Student: Which surface does this 64-residue minibinder cover on its target, a PTS EIIB type-2 domain-containing protein from Thermoanaerobacterium?

The target is: MKILTVCGVGSGTSLILRMTVEDILSENGIKAEVSACDAGTAVSEPCDLILTSKEIAKIIRRDDVPVVIIDNFINKNEISGKLMPFIK

The starting binder is: SNKLSPEEIDKLIDEMAKIIAEMIKNGSEDEELFSKMEYIVYKYFTPKQRRKLLRKILKRLENL

The two are predicted to dock like this:
């Protein structure tokens, strides 16, 4: 299972999002690859799930994989609640 | 070839958490600095140390 976190490259909130997703996976005993990438790469990068902002989701326009919109990249409760249906 | 002690790594985690949280609070977008920090975190920190760093960053942001 491969998860993309797609947000502003080199931002502090993008680092937090990546680390938060890894922490949630670890807490639930789930093995998955988490990769951060920019919007341009995310348009075609093979993956199973994308976590991104509302603005970036409009740019990447992918309908071959689930795109999960995170409103607050530093809110672990939001991220966990939205991520859980896809990781069980 | 000097290896950082567990105490030196913990001090670095505290310092990085302060810097990252402050830059986020100020809306700072120093792409080069954050890219260097991400490199250090994923190259040199264990998963446990990354979780510790994350918790410290988020704790500092909650005090907003």

Tutor: It covers a glycine-rich loop, target V9 to S11, and the helix that follows from G12. That helix offers nonpolar L15, I16 and M19, bordered by charged R18, E22 and D23, with target I74 on a nearby loop. Every structure and outcome here is computed rather than measured.

Student: The first round is E38->Q. Binder E38, on helix 2, rests against target L15 and forms a salt bridge with target R18. Any binding benefit?

Tutor: No predicted benefit, and no harm, so the starting design stays. Glutamine still touches L15 and hydrogen-bonds to R18, suggesting that a neutral partner can serve this arginine.

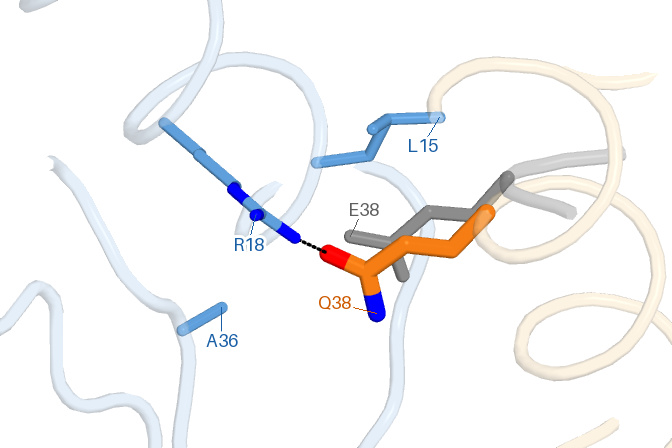
E38->Q near target L15, R18 and A36, with the old side chain gray, the new one orange and target residues blue. Each close-up shows one of several predicted models, with close polar atoms joined by dashes; only those that persist from model to model count as bonds in the text.

Student: Binder V41, on helix 2, has no steady target contact. Does V41->L make a stronger binder or a weaker one?

Tutor: Neither; predicted binding is equivalent, and valine stays. The longer leucine reaches target L15, but that contact apparently adds little.

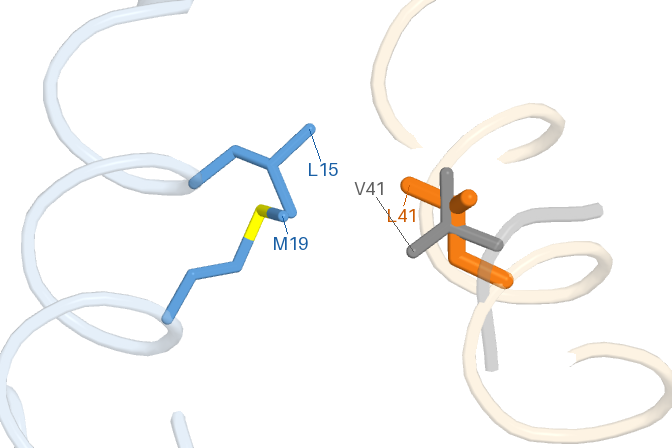
V41->L beside target L15 and M19.

Student: In S28->N/F34->W, the loop serine has no steady partner, while the helix 2 phenylalanine lies over target G10, S11 and G12. How does this rank?

Tutor: Above the start in predicted binding, making it the best design so far. Binder W34 covers S11 and G12, and N28 stays off the target. A broad ring may suit the exposed backbone around glycines, but neither mutation is tested alone.

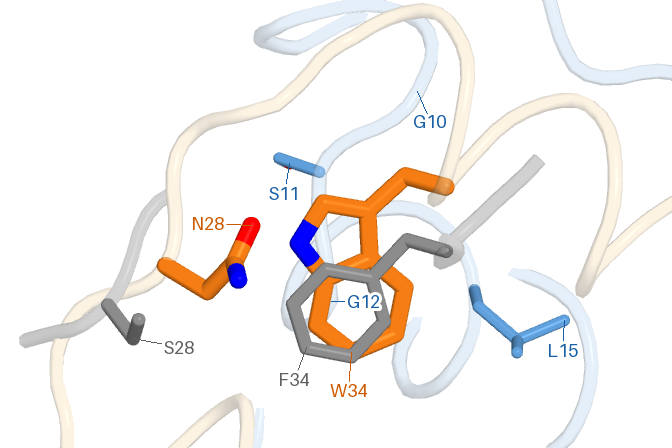
S28->N/F34->W, with target G10, S11, G12 and L15.

Student: Any benefit from E38->Q/Y42->R? Binder E38 meets target L15 and R18. Its helix 2 neighbour Y42 lies against target R18, M19 and E22, hydrogen-bonding to E22.

Tutor: None. It's a large predicted liability, and is dropped. No reliable bound arrangement emerges. Since E38->Q was harmless earlier, suspicion falls on replacing the tyrosine ring with a positive charge beside target R18.

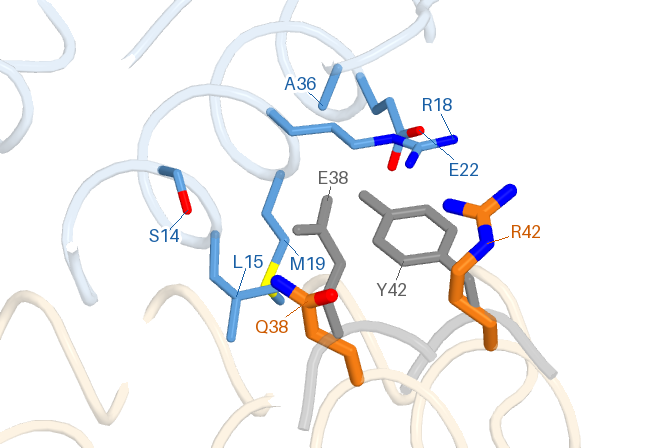
E38->Q/Y42->R, with target L15, R18, M19 and E22.

Student: K11->M changes a helix 1 residue without a steady target partner. Stronger or weaker?

Tutor: Neither, as modelled, so lysine remains. Methionine doesn't engage the target either, which probably explains the indifference.

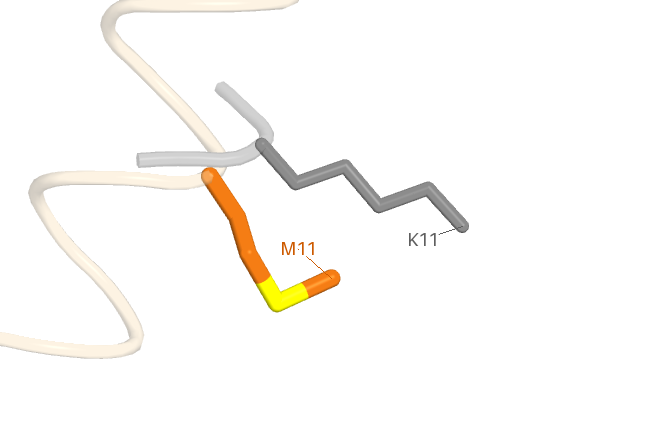
K11->M, with no target residue close enough to draw.

Student: Where does I20->N/L58->Y rank? Binder I20, on helix 1, grazes target L15, and binder L58, on helix 3, touches target I74.

Tutor: Far below the best design so far in predicted binding, so it is discarded. The binder shifts: N20 meets target I74, while Y58 hydrogen-bonds to target T20 and lies along I74, N75 and K76. Meanwhile binder W34 loses target G12, and binder Y42 loses target M19. The new contacts seem a poor trade for the original seating.

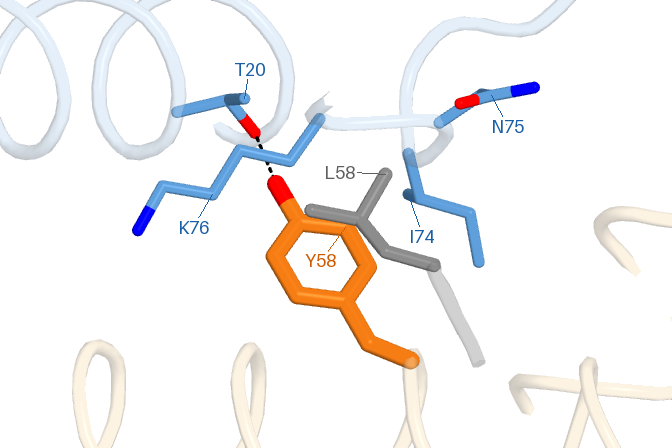
L58->Y near target T20, I74, N75 and K76, with the old binder laid onto the new pose.

Student: Does W34->H/R50->M/I57->M help? Binder W34 covers target S11 and G12. On helix 3, R50 pairs with target E22 and I57 touches target I16.

Tutor: No, predicted binding suffers greatly, and none is kept. The binder has no dependable placement. A smaller ring, a lost salt bridge or altered nonpolar packing could each contribute.

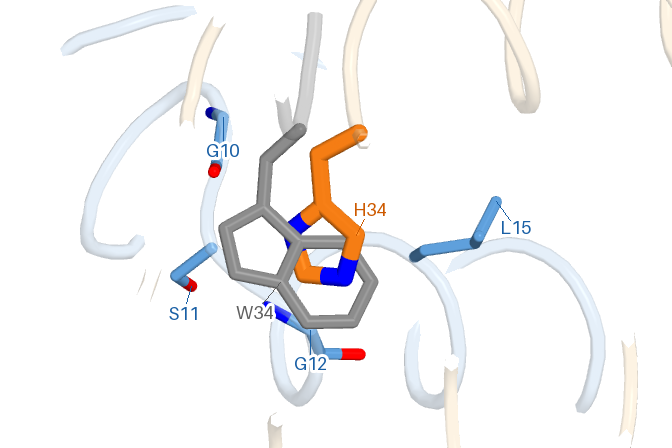
W34->H near target G10, S11, G12 and L15, with the variant laid onto the earlier pose.

Student: E38->H/L53->I changes the partner of target L15 and R18, plus a helix 3 leucine touching target M19. Stronger or weaker?

Tutor: Neither; it is expected to bind equivalently and isn't adopted. Histidine touches L15 and hydrogen-bonds to R18, and isoleucine keeps M19, so both seem adequate substitutes. Binder L58 loses target I74 at no evident cost.

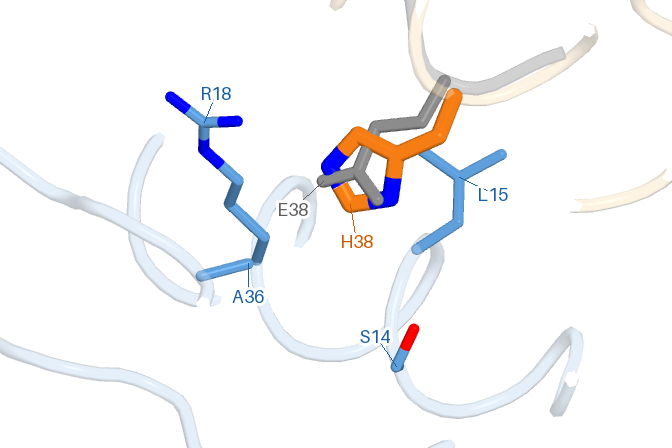
E38->H, with target S14, L15, R18 and A36.

Student: How does E31->R/E38->D/I57->A rank? Binder E31, on helix 2, skims target V9 and G10; E38 meets target L15 and R18; I57 meets target I16.

Tutor: Far lower in predicted binding, so it is set aside. Its position on the target is uncertain. Aspartate keeps the charge but shortens the reach, and alanine removes nonpolar bulk; either might hurt, as might the charge reversal at 31.

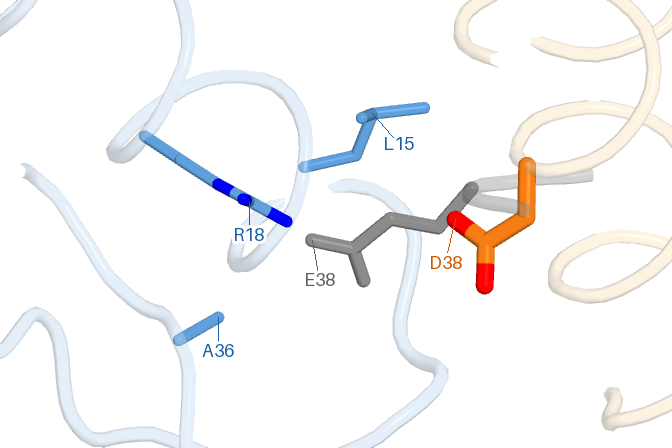
E38->D near target L15, R18 and A36, with the variant laid onto the earlier pose.

Student: Any gain from W34->E/E38->Q/Y42->M? These binder residues cover, respectively, target S11 and G12, L15 and R18, and R18, M19 and E22.

Tutor: None. It's a heavy predicted loss and goes no further. Binder E34 touches target G10 and hydrogen-bonds to the backbone of G10 and G12. Q38 keeps its partners, but M42 reaches only target R18 and E22. Binder I20, I24 and D30 gain contacts around the target loop, while binder R51 loses a hydrogen bond to target S26. The gains apparently cannot replace the aromatic rings.

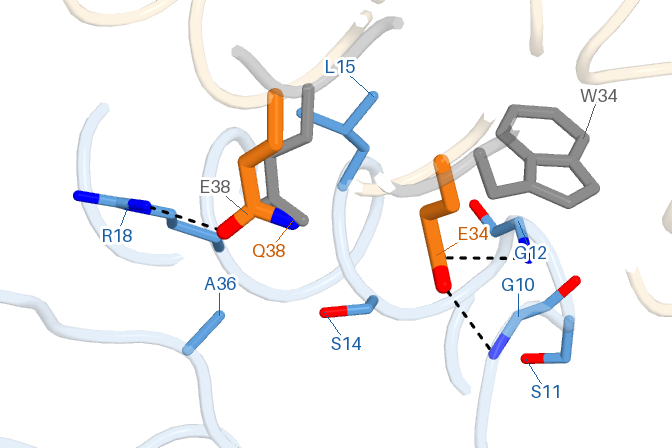
W34->E/E38->Q, with target G10, S11, G12, L15 and R18.

Student: Binder P47, early in helix 3, has no steady target contact. Is P47->L stronger or weaker?

Tutor: A stronger binder by prediction, and now the best design so far. Leucine rests against target E22, although binder L58 loses target I74. Even glutamate has a nonpolar stretch, and covering it may help; removing proline could also alter the local backbone.

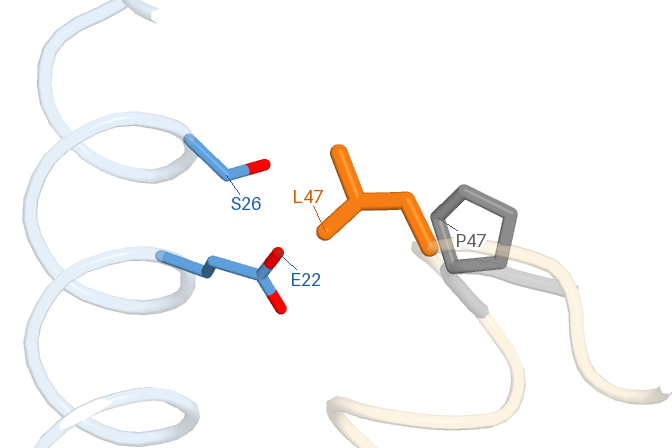
P47->L beside target E22 and S26.

Student: Where does I19->M/W34->F/L64->Q rank? Binder W34 now covers target G10, S11 and G12. Binder I19, on helix 1, and terminal L64 lack steady partners.

Tutor: Level in predicted binding, so nothing changes. Phenylalanine covers S11 and G12, the other two stay off the target, and binder I24 gains target G12. Either ring seems workable, which cautions against crediting tryptophan alone for the earlier gain.

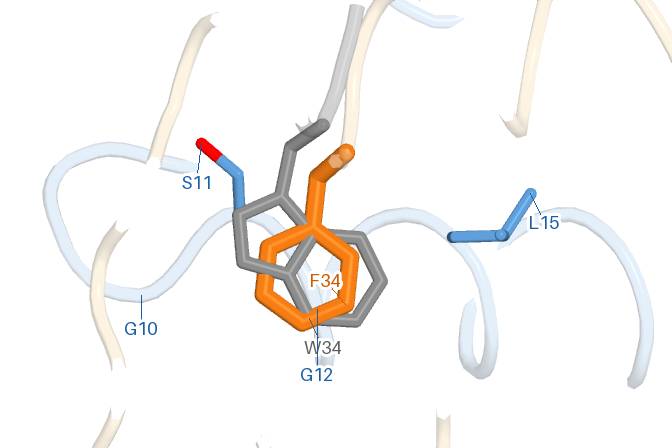
W34->F, with target G10, S11, G12 and L15.

Student: Any benefit from D30->K/R51->Y/L54->W? Binder loop residue D30 brushes target G10. On helix 3, R51 salt-bridges to target D23 and hydrogen-bonds to S26, while L54 nestles among target I16, M19, T20 and D23.

Tutor: None; it's a major predicted liability and is left behind. No trustworthy complex emerges. Tryptophan may crowd the leucine's site, and tyrosine cannot keep the salt bridge, but the effects can't be separated.

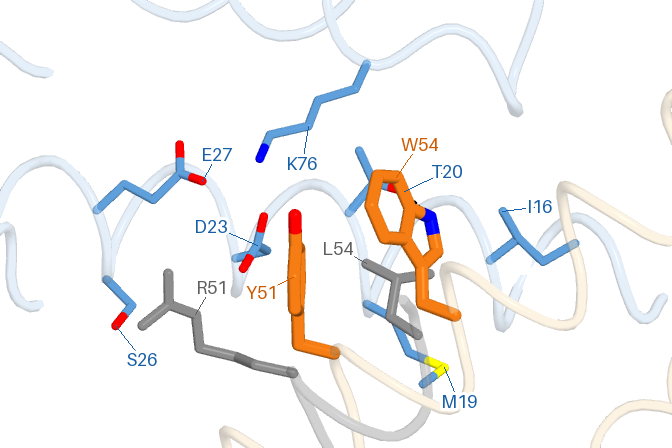
R51->Y/L54->W, with target I16, M19, T20, D23 and S26.

Student: Y42->E alone replaces the ring lying across target R18, M19 and E22. Stronger or weaker?

Tutor: Much weaker, as predicted binding goes, so tyrosine stays. The glutamate forms a salt bridge with R18 but gives up the ring's packing. Binder E38 loses its own bridge to R18, binder R50 sits near that like charge, and binder W34 loses target G10 and S11. Tyrosine's packing and hydrogen bond probably help seat the whole interface.

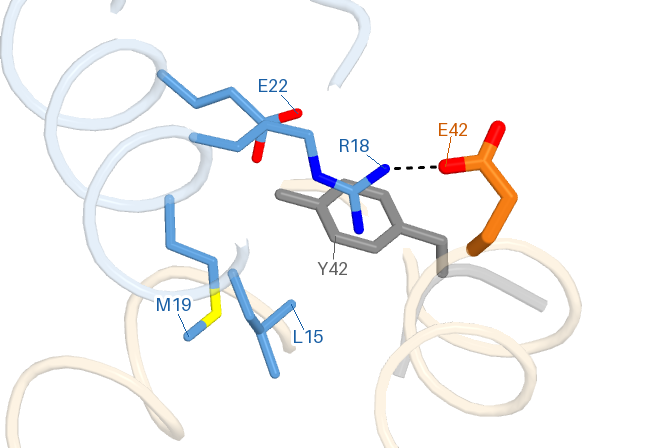
Y42->E, with target L15, R18, M19 and E22.

Student: How does I24->M/W34->Y/E38->W rank? Binder I24, on helix 1, touches target I16; W34 covers target G10 to G12; E38 meets target L15 and R18.

Tutor: Far below the best design so far in modelled binding, and it isn't kept. The new contacts are too uncertain to read. Tryptophan may be too bulky at 38, though the other mutations could also be responsible.

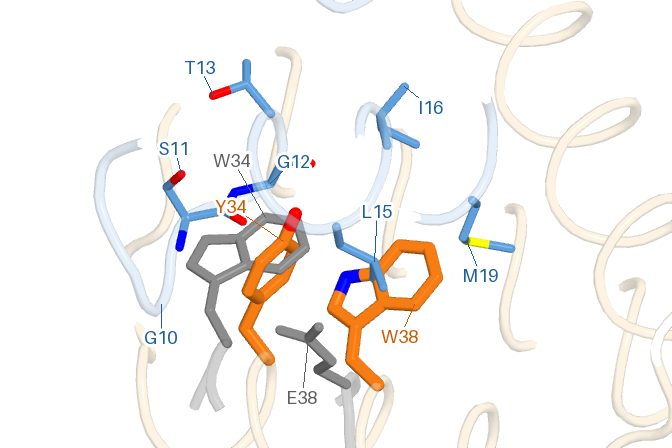
W34->Y/E38->W near target G10, G12, L15, I16 and M19, with the variant laid onto the earlier pose.

Student: M23->A/L33->F/K48->E changes one residue in each binder helix, none with a steady target contact. Any benefit?

Tutor: Yes, a predicted benefit, and all three carry forward. Binder A23 and F33 stay off the target, and E48 only grazes target S26. Elsewhere, binder I24 gains target G12 and binder V41 gains target M19. The helices may settle differently, but the mutated residues' own contacts don't explain the gain.

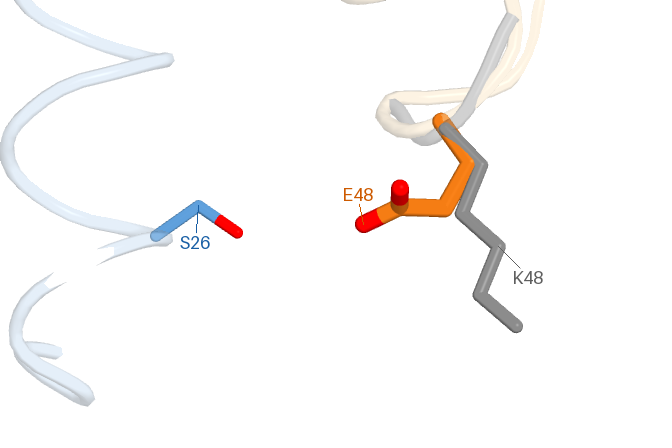
K48->E beside target S26.

Student: Is I24->H/Y42->E/L54->Y stronger or weaker? Binder I24 touches target G12 and I16; Y42 spans target R18, M19 and E22; L54 sits among target I16, M19, T20 and D23.

Tutor: Far weaker in the prediction, so it is rejected. No convincing placement appears. Y42->E was very damaging alone and may suffice here, so we learn little about the other two.

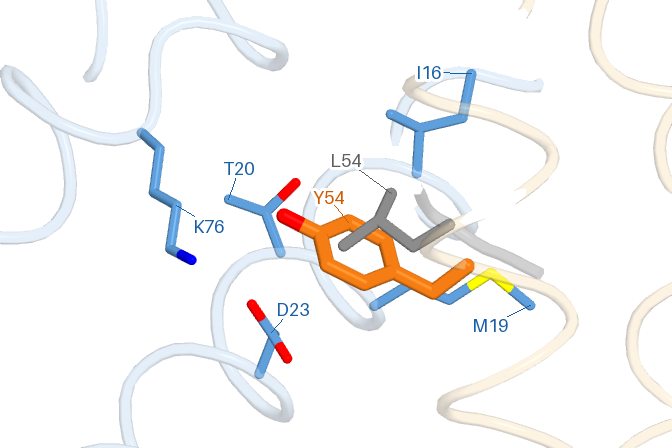
L54->Y, with target I16, M19, T20, D23 and K76.

Student: Where does E38->R/E48->N/R51->V rank? Binder E38 meets target L15 and R18, E48 skims target S26, and R51 bonds to target D23 and S26.

Tutor: Far lower in expected binding, and it isn't adopted. The bound geometry is unresolved. Arginine at 38 would face positive R18, and valine cannot pair with D23, so lost charge matching is a plausible cause.

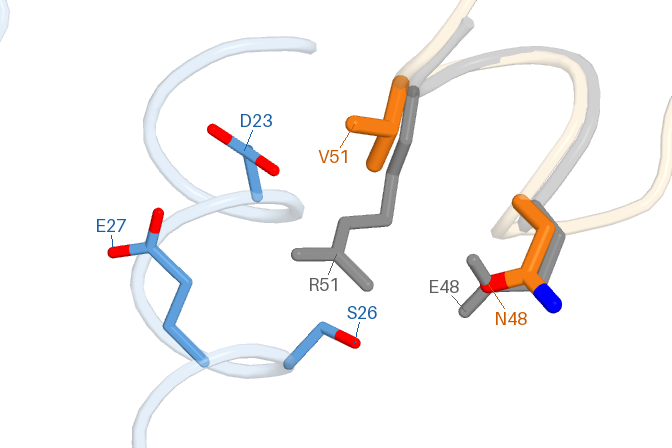
E48->N/R51->V near target D23, S26 and E27, with the variant laid onto the earlier pose.

Student: Which design is best overall?

Tutor: The one carrying M23->A/S28->N/L33->F/F34->W/P47->L/K48->E. It is predicted to bind far better than the start, with a confidently modelled interface.

Its sequence is: SNKLSPEEIDKLIDEMAKIIAEAIKNGNEDEEFWSKMEYIVYKYFTLEQRRKLLRKILKRLENL

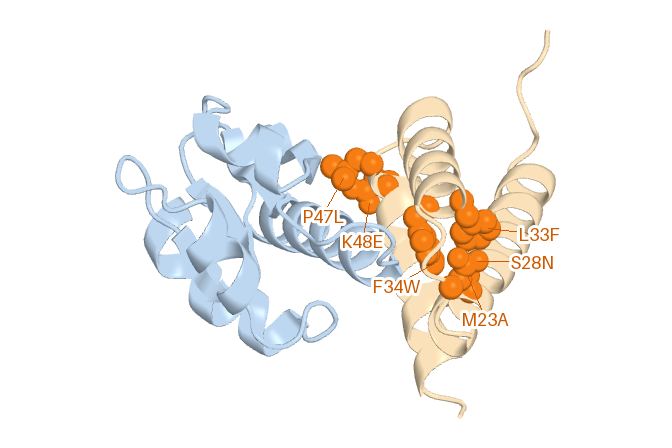
The final complex, with the target pale blue, the binder pale orange and side chains that differ from the start as orange spheres.

Student: So what does this target want from a binder?

Tutor: The predictions favor a nonpolar centre edged with matching charges. The clearest case is tyrosine at binder 42, across target R18, M19 and E22. They also favor tryptophan or phenylalanine at 34 over the glycine-rich loop, leucine at 47 against target E22, and glutamate, glutamine or histidine at 38 to partner target R18.

The best design also covers target I16 and M19 with binder I24, V41, L53, L54 and I57, and pairs binder R50 and R51 with target E22 and D23. Support for these is less direct, coming mostly from combined mutations. Contact with target I74 appears dispensable.

Above all, the predictions discourage trading Y42 for a charged residue. More tentatively, they discourage small polar residues at 34, aspartate, arginine or tryptophan at 38, large rings at 54, and removing the arginines at 50 and 51.